The target is the YhcG N-terminal domain-containing protein.

Target sequence: MASEILTKAYQELLDDLKNRIRNARVRAANSVNRELILLYWQIGKTTLECQAEEGWGSKVIERLADDLRHEFSDMLGLSRANLFYMRVFAEAYPEEQIVQQLAGQIPWWHNVVTIASLKDPKLREWYIRAYIENGGAGRCFPIA

Starting nanobody, numbered sequentially along the chain: EVQLVESGGGLVQAGGSLRLSCVASGITIGDYLHAWYRQPPGNERDWVATIFEGNTAYADSVKGRFTVSRDNAKNTLYLQMNSLEPEDTATYYCWDFRNKIWGQGTLVTVSS

The predicted pose of the binder on its target:
């Protein structure tokens, strides 16, 4: 029947559009992750430089987190704990290139755990590459 | 002044359960990164589980059996261990990354 054929063609179109929408959302999420990690790196880099030059202590970093959360109240990740780790992250990866090419491709949480668990920069890069190549699934976190 | 104190270890039969506690004093556990490690007799210290804000991660050998959690009101980190196996026998340590402090450890012995 013409109605039944139209229903099948509609379902095929709908399935194709669903797949296109899913794929586009994945690509957008990956781009958002990379920009977020770069932002965190830039915040960490700046606070690390201010600590070295201006003698900023932990209380100043905590106030900075509170002020940023007040301004960007709908943004998760501007906690006092995260600002501490942004500084640690920038200290661990002083070159932006590593962030753009490697660390920006994995979630922030995994970046923090990698730095906390591994001291050797070569081991950190190996872990990040292995995570990316395996799609993030089934990977054990490194031993400290 | 700053310390982590583990408790809850003991002797348990295979298939049993234990809940370990780690009470912090002089520091706040909060949303900061904390982890459980274990040291089997005669071996090096192995990673078990990590908690950071709302995220948790587990070693493959314990995934599905162990759960890390915390209670910020009690300033306490927990490790719930279910379906215990003899290979889980170890001294379990709580670890605070921010201050690089280990607890004294609590011994877990799983008998077959």
């Amino acid at each position: 029947m013409a109605s039944e054929i139209l229903t099948k063609a509609y379902q095929e179109l709908l399935d194709d559009l669903k797949n296109r929408i899913r794929n586009a959302r994945v690509r957008a999420a990956n781009s958002v992750n990379r920009e977020l990690i770069l932002l965190y790196w830039q915040i960490g880099k700046t606070t690390l430089e201010c600590q070295a030059e201006e003698g900023w202590g932990s209380k100043v970093i905590e106030r900075l987190a509170d002020d940023l959360r007040h301004e960007f109240s709908d943004m998760l990740g501007l906690s006092r704990a995260n600002l501490f780790y942004m500084r640690v992250f920038a200290e661990a990866y002083p070159e932006e290139q590593i962030v753009q090419q490697l660390a920006g491709q994995i979630p922030w949480w995994h970046n923090v755990v990698t730095i906390a668990s591994l001291k050797d920069p070569k081991l950190r890069e190996w872990y990040i590459r292995a995570y990316i190549e395996n799609g993030g699934a089934g990977r054990c976190f490194p031993i400290a | 002044e700053v310390q982590l104190v583990e408790s809850g270890g003991g002797l348990v039969q295979a298939g049993g359960s234990l809940r370990l506690s780690c009470v912090a004093s002089g520091i706040t556990i909060g949303d900061y990164l904390h982890a459980w490690y274990r040291q089997p007799p005669g071996n090096e210290r192995d990673w078990v589980a990590t908690i950071f804000e709302g995220n948790t991660a587990y070693a493959d050998s314990v995934k599905g059996r162990f759960t890390v959690s915390r209670d910020n009101a009690k300033n306490t980190l927990y490790l719930q261990m279910n379906s215990l196996e003899p290979e889980d026998t170890a001294t379990y340590y709580c670890w605070d990354f921010r201050n690089k402090i280990w607890g004294q450890g609590t011994l877990v012995t799983v008998s077959s």

Every structure and binding outcome here comes from computation rather than experiment.

Phe52→Asn + Asn55→His + Ala57→Ser is predicted to make the nanobody bind worse than the starting design, our first reference. All three original CDR2 residues lie against the target's Trp109, and Phe52 also meets its Tyr85 and Val112. Polar replacements may cover this hydrophobic surface poorly, but the mutant cannot be placed reliably, so its contacts are unknown.

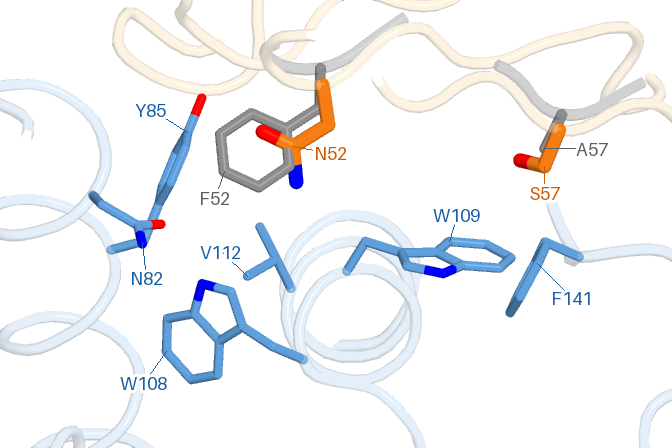
Phe52→Asn and Ala57→Ser near the target's Tyr85, Trp109 and Phe141, with old side chains gray, new ones orange and target residues blue. Only one of the repeated predictions is pictured each time, with dashes for its possible hydrogen bonds; the description keeps to bonds found in a majority of the models.

With Asp31→Asn + Tyr32→Arg + Asn55→Asp, predicted binding deteriorates sharply against the reference. Tyr32, in CDR1, rests on the target's Ala81, Phe84 and Tyr85, while Asp31 only grazes Ala81. No dependable pose emerges. Losing the ring is a plausible cause, although all three mutations also alter charge.

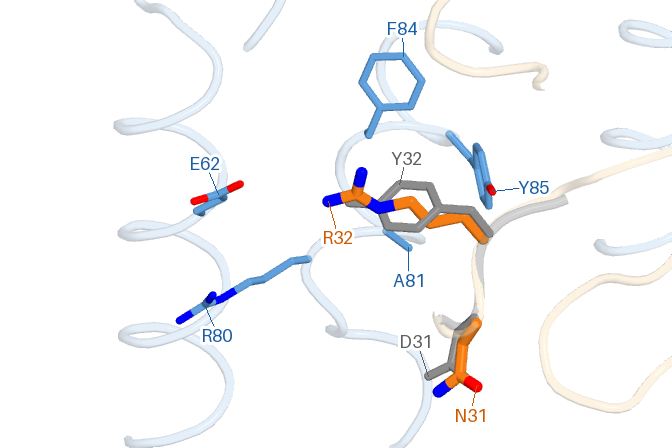
Tyr32→Arg and Asp31→Asn beside the target's Arg80, Ala81, Phe84 and Tyr85.

For Tyr32→Lys + Leu33→Thr + Phe97→Trp, we would expect much weaker binding than the reference's. All three original residues touch the target's Tyr85. Leu33 also hydrogen-bonds to it through the backbone and reaches the target's Val112, Val113 and Ala116. The mutant's placement is uncertain, but reshaping so much around one tyrosine may be too disruptive.

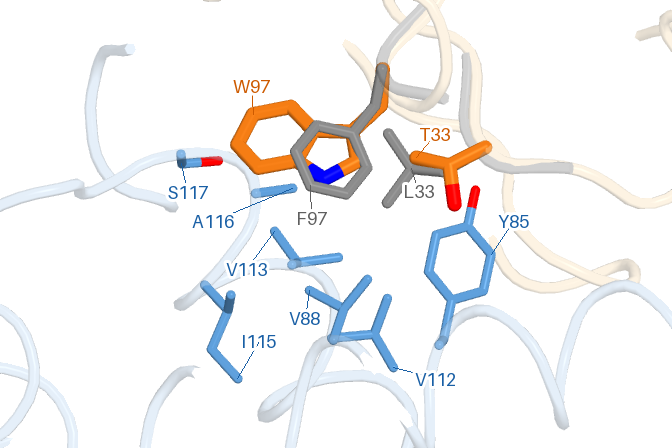
Phe97→Trp and Leu33→Thr, laid onto the reference pose, near the target's Tyr85, Val88 and Ala116.

According to the model, Glu53→Phe probably lowers affinity. The CDR2 glutamate hydrogen-bonds to the target's loop residue Ser79. No reliable structure shows where the phenylalanine goes, but a bulky nonpolar ring may be ill suited to this polar spot.

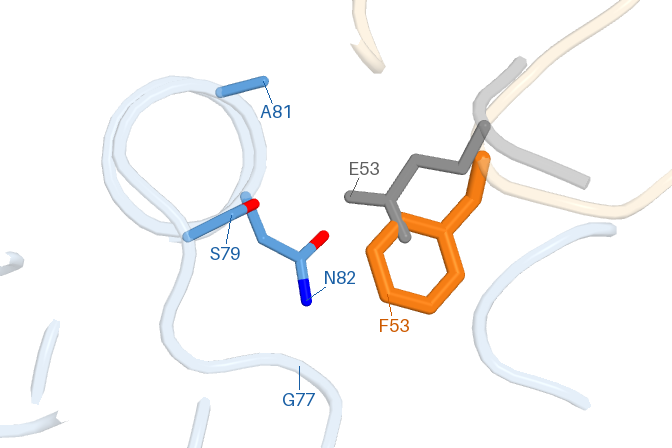
Glu53→Phe beside the target's Ser79, Ala81 and Asn82.

Under Asp31→Leu + Phe97→Leu, computed affinity falls steeply. Asp31 makes only marginal contact, whereas Phe97, in CDR3, lies against the target's Tyr85, Val88 and Ala116. The mutant removes both a charge and a ring, and with its pose unresolved we cannot tell which matters.

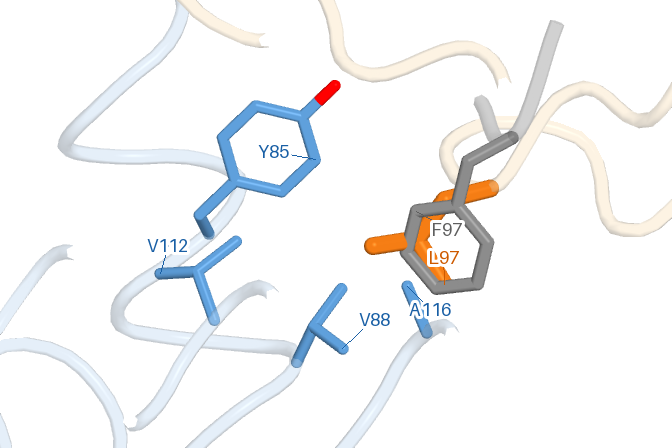
Phe97→Leu near the target's Tyr85, Val88 and Ala116.

Tyr32→Leu + Thr50→Tyr makes the nanobody a far poorer binder in the prediction. Leucine keeps position 32 hydrophobic but lacks the flat ring that meets the target's Phe84 and Tyr85. Tyrosine adds bulk in CDR2, where Thr50 just brushes the target's Val113. Either could be responsible, as the modelled complex is too uncertain to read.

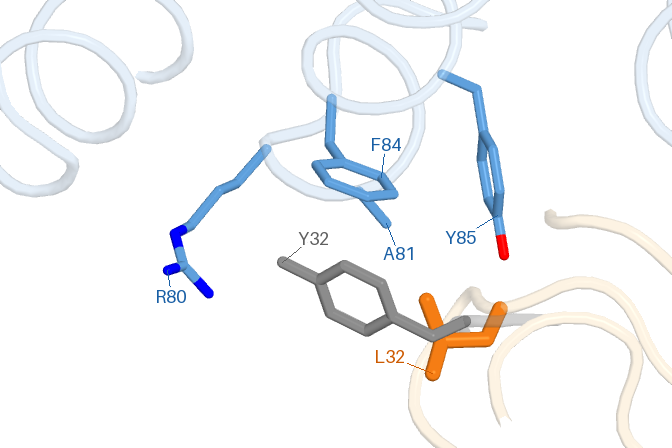
Tyr32→Leu beside the target's Ala81, Phe84 and Tyr85.

With Leu33→Tyr + Glu53→Lys + Phe97→Ile, modelled binding deteriorates greatly, again without a trustworthy pose. Tyrosine may crowd the space Leu33 fills between the target's Tyr85 and Val113. The charge reversal beside the target's Ser79 and the branched side chain at binder position 97 could also contribute.

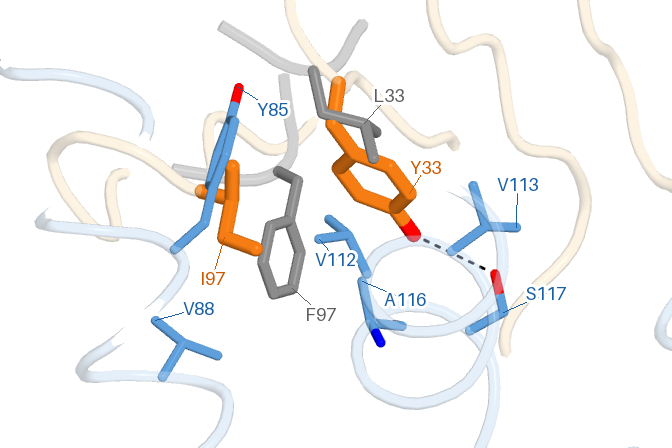
Leu33→Tyr and Phe97→Ile among the target's Tyr85, Val88, Val113 and Ala116.

For Glu53→Ser + Thr56→Ile, we would expect stronger binding than the reference's. The contacts do not explain why. Ser53 gives up the hydrogen bond to the target's Ser79 and finds no steady partner, while Ile56, like the threonine, only skims the target's Trp109. Leu33 also loses the target's Ala116, and Phe97 its Tyr85 and Val88. The bond to Ser79 thus appears dispensable. This mutant becomes the reference.

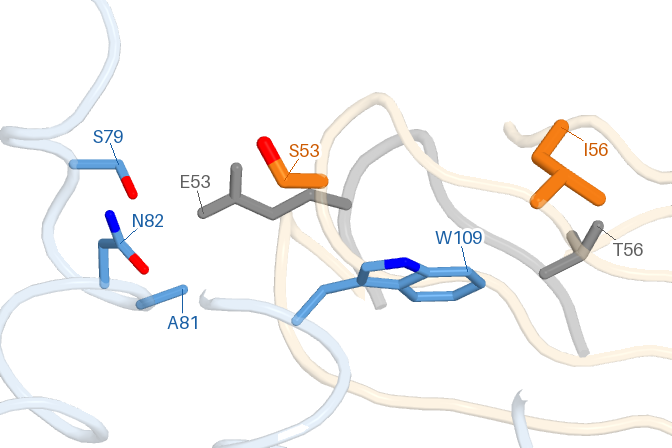
Glu53→Ser and Thr56→Ile with the target's Ser79, Asn82 and Trp109.

The model suggests that Asn55→Phe lowers affinity. Both side chains lie against the target's Trp109. Elsewhere, Phe52 gains the target's Trp108 and Ala57 loses its Cys140. These shifts give no clear cause, but offering a tryptophan an aromatic neighbor is evidently no guarantee of improvement. Asn55 stays.

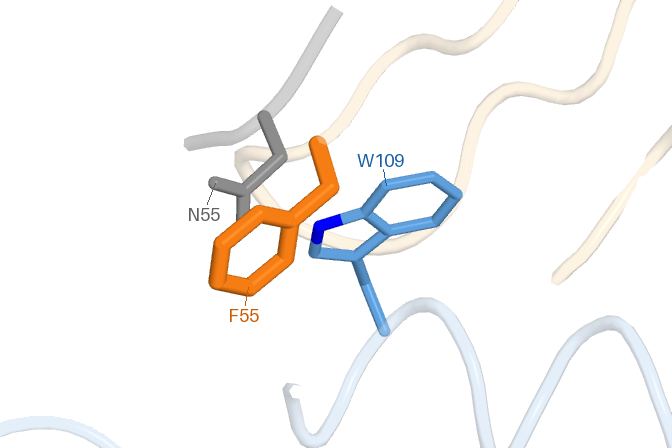
Asn55→Phe beside the target's Trp109.

Under Asp31→Glu + Leu33→Phe + Trp95→Phe, predicted affinity drops far below the reference's. Asp31 and Trp95 are at the fringe of the interface, the latter near the target's Ile143, while Leu33 sits against its Tyr85 and Val113. A ring at position 33 is again suspect, though neither isolated nor seen in a reliable pose.

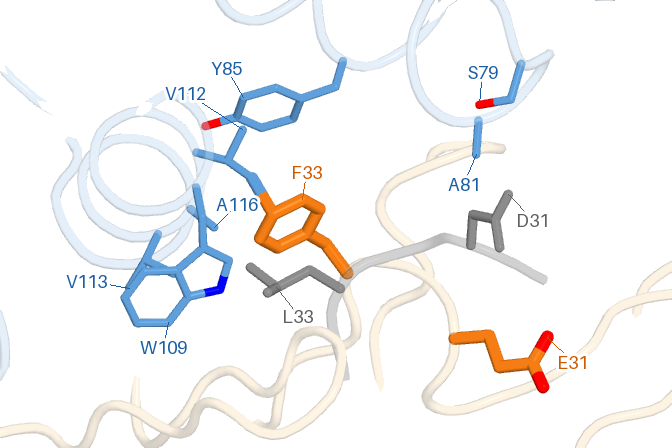
Leu33→Phe and Asp31→Glu with the target's Ser79, Ala81, Tyr85 and Val113.

Phe52→Ala + Asn55→Asp + Ile56→Phe is predicted to make binding much worse. Alanine is too short to span the target's Tyr85, Trp109 and Val112 as Phe52 does, and aspartate brings a charge beside that tryptophan. Both are plausible penalties, but the mutant has no settled placement, and the new ring at position 56 may contribute too.

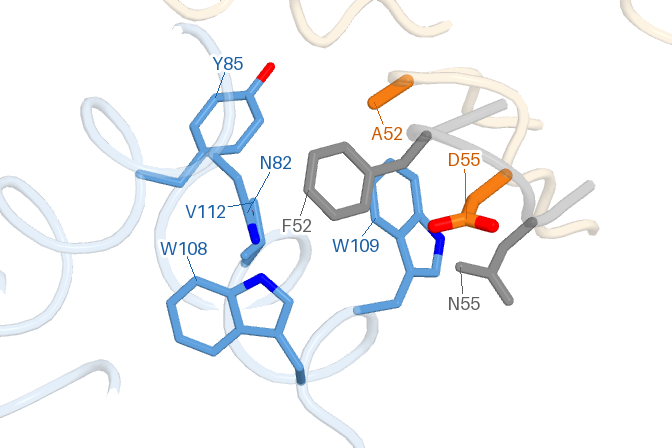
Phe52→Ala and Asn55→Asp near the target's Tyr85, Trp109 and Val112.

With Phe97→Asp, predicted binding improves over the reference. By now Phe97 rests only on the target's Ala116. Aspartate instead contacts the target's Tyr85 and hydrogen-bonds to it, while Leu33 loses its backbone bond to that residue. A carboxylate is a good acceptor for a tyrosine hydroxyl, which probably makes it more useful here than a loosely engaged ring. Asp97 joins Ser53 and Ile56 in the reference.

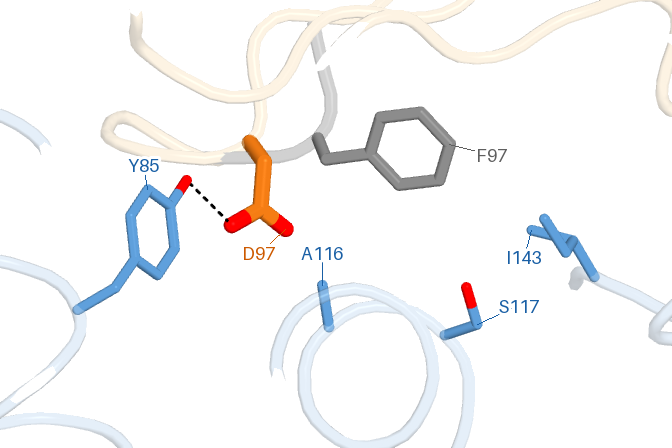
Phe97→Asp near the target's Tyr85, Ala116 and Ser117.

For the reversion Ile56→Thr, we would expect binding on par with the reference's. Either residue makes only glancing contact with the target's Trp109, although Asp97 now fits less closely against the target's Tyr85. This indifference suggests that the earlier paired gain owed more to Ser53. The reference keeps Ile56.

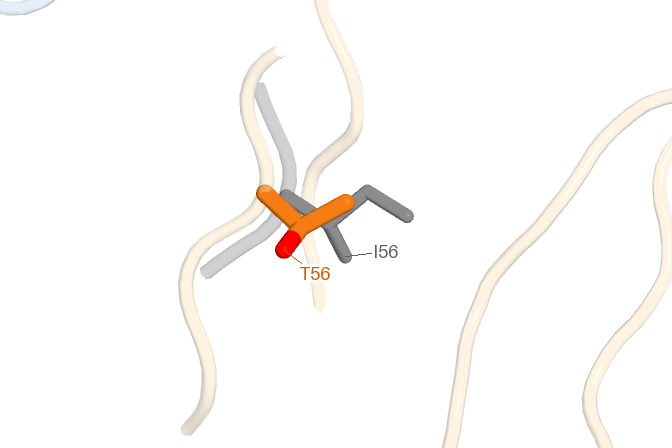
Ile56→Thr, with no target residue close enough to be drawn.

By the model's account, Thr50→Phe probably leaves affinity about unchanged. Threonine scarcely reaches the target's Val113 and Ile143, whereas the ring settles against its Val113 and Phe141. Leu33 regains its backbone bond to the target's Tyr85, but framework Tyr37 loses the target's Ile143. Gains and losses may cancel, and the mutation is not retained.

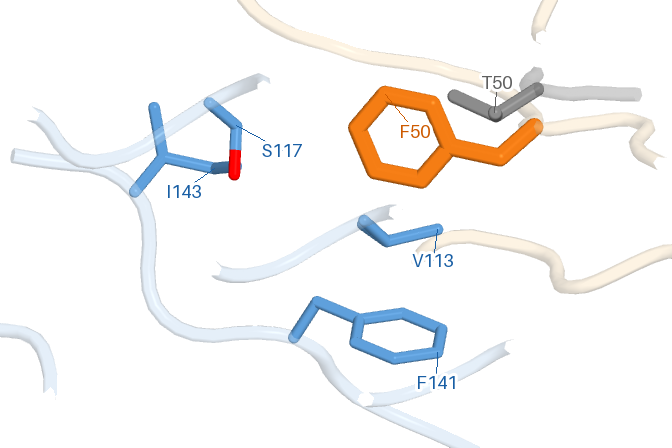
Thr50→Phe among the target's Val113, Phe141 and Ile143.

Under Asp31→Asn + Leu33→Thr + Ile56→Arg, computed affinity declines heavily. Positions 31 and 56 are peripheral, but Leu33 covers the target's Tyr85, Val112 and Val113. A shorter, more polar threonine would probably cover them less well. No credible pose confirms this, and the other two mutations both shift the charge in the positive direction.

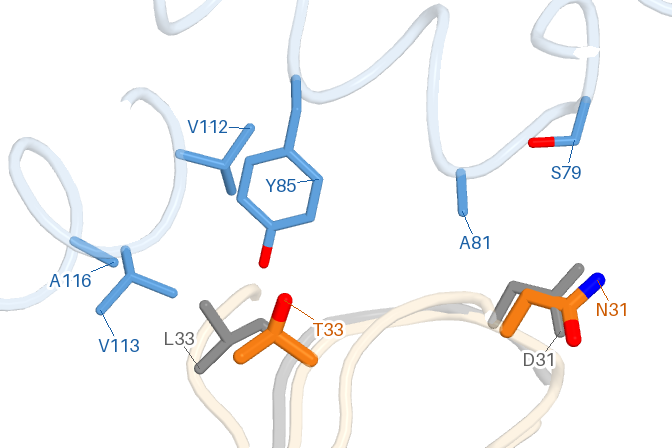
Leu33→Thr and Asp31→Asn, laid onto the reference pose, near the target's Ala81, Tyr85 and Val113.

Thr50→Phe + Phe52→Met + Ser53→Glu makes the nanobody bind better in the prediction, and the pose shifts. Where threonine made little contact, Phe50 lies across the target's Trp109, Val113, Ala116 and Ser117. Met52 keeps the old ring's partners and adds the target's Ala81, which Glu53 also touches while restoring the hydrogen bond to Ser79.

In CDR1, Tyr32 gains a hydrogen bond to the target's Glu62 and contact with its Arg80, and Leu33 trades the target's Val113 for Trp109. Tyr37 loses the target's Ile143, and Asp97 its bond to Tyr85. Since Phe50 alone was neutral, flexible methionine may let the ring settle differently, but the gain belongs to the combination. All three mutations are kept.

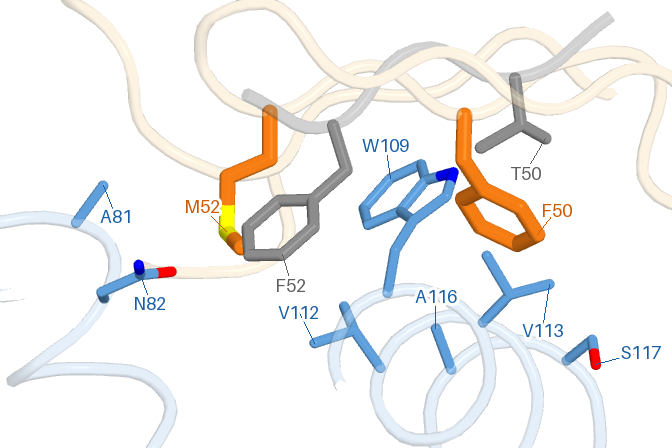
Phe52→Met and Thr50→Phe with the target's Ala81, Trp109, Val113 and Ala116.

This mutant is the best overall, with a confidently modelled interface and far better predicted binding than the start. Because Glu53 has returned, the net change is Thr50→Phe + Phe52→Met + Thr56→Ile + Phe97→Asp.

Final sequence: EVQLVESGGGLVQAGGSLRLSCVASGITIGDYLHAWYRQPPGNERDWVAFIMEGNIAYADSVKGRFTVSRDNAKNTLYLQMNSLEPEDTATYYCWDDRNKIWGQGTLVTVSS

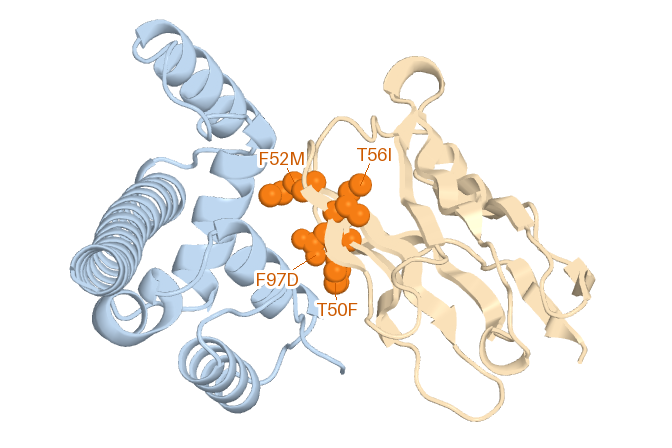
The final complex, with the target pale blue, the binder pale orange and side chains that differ from the start as orange spheres.

The predictions favor a binder that covers the target's helical Tyr85, Trp109, Val112 and Val113 with well-fitted hydrophobic side chains: leucine at 33, phenylalanine at 50 together with methionine at 52, and a small alanine at 57. On one flank, framework Trp47 lies against the target's Phe141 and hydrogen-bonds to the backbone of its Pro142. On the other, Tyr32 and Arg98 meet the target's Phe84 and engage its Glu62 through a hydrogen bond and a salt bridge, respectively.

Polar residues are favored at the margins: glutamate or serine at 53, asparagine at 55, and aspartate at 97, although its bond to the target's Tyr85 does not survive the shift in pose. Position 56, whose backbone finally bonds to the target's Trp109, tolerated isoleucine or threonine in the earlier pose. The predictions argue directly against phenylalanine at 53 or 55. They also discourage replacing Tyr32 or Leu33, or putting a small or polar residue at 52, though that evidence comes only from combined mutations.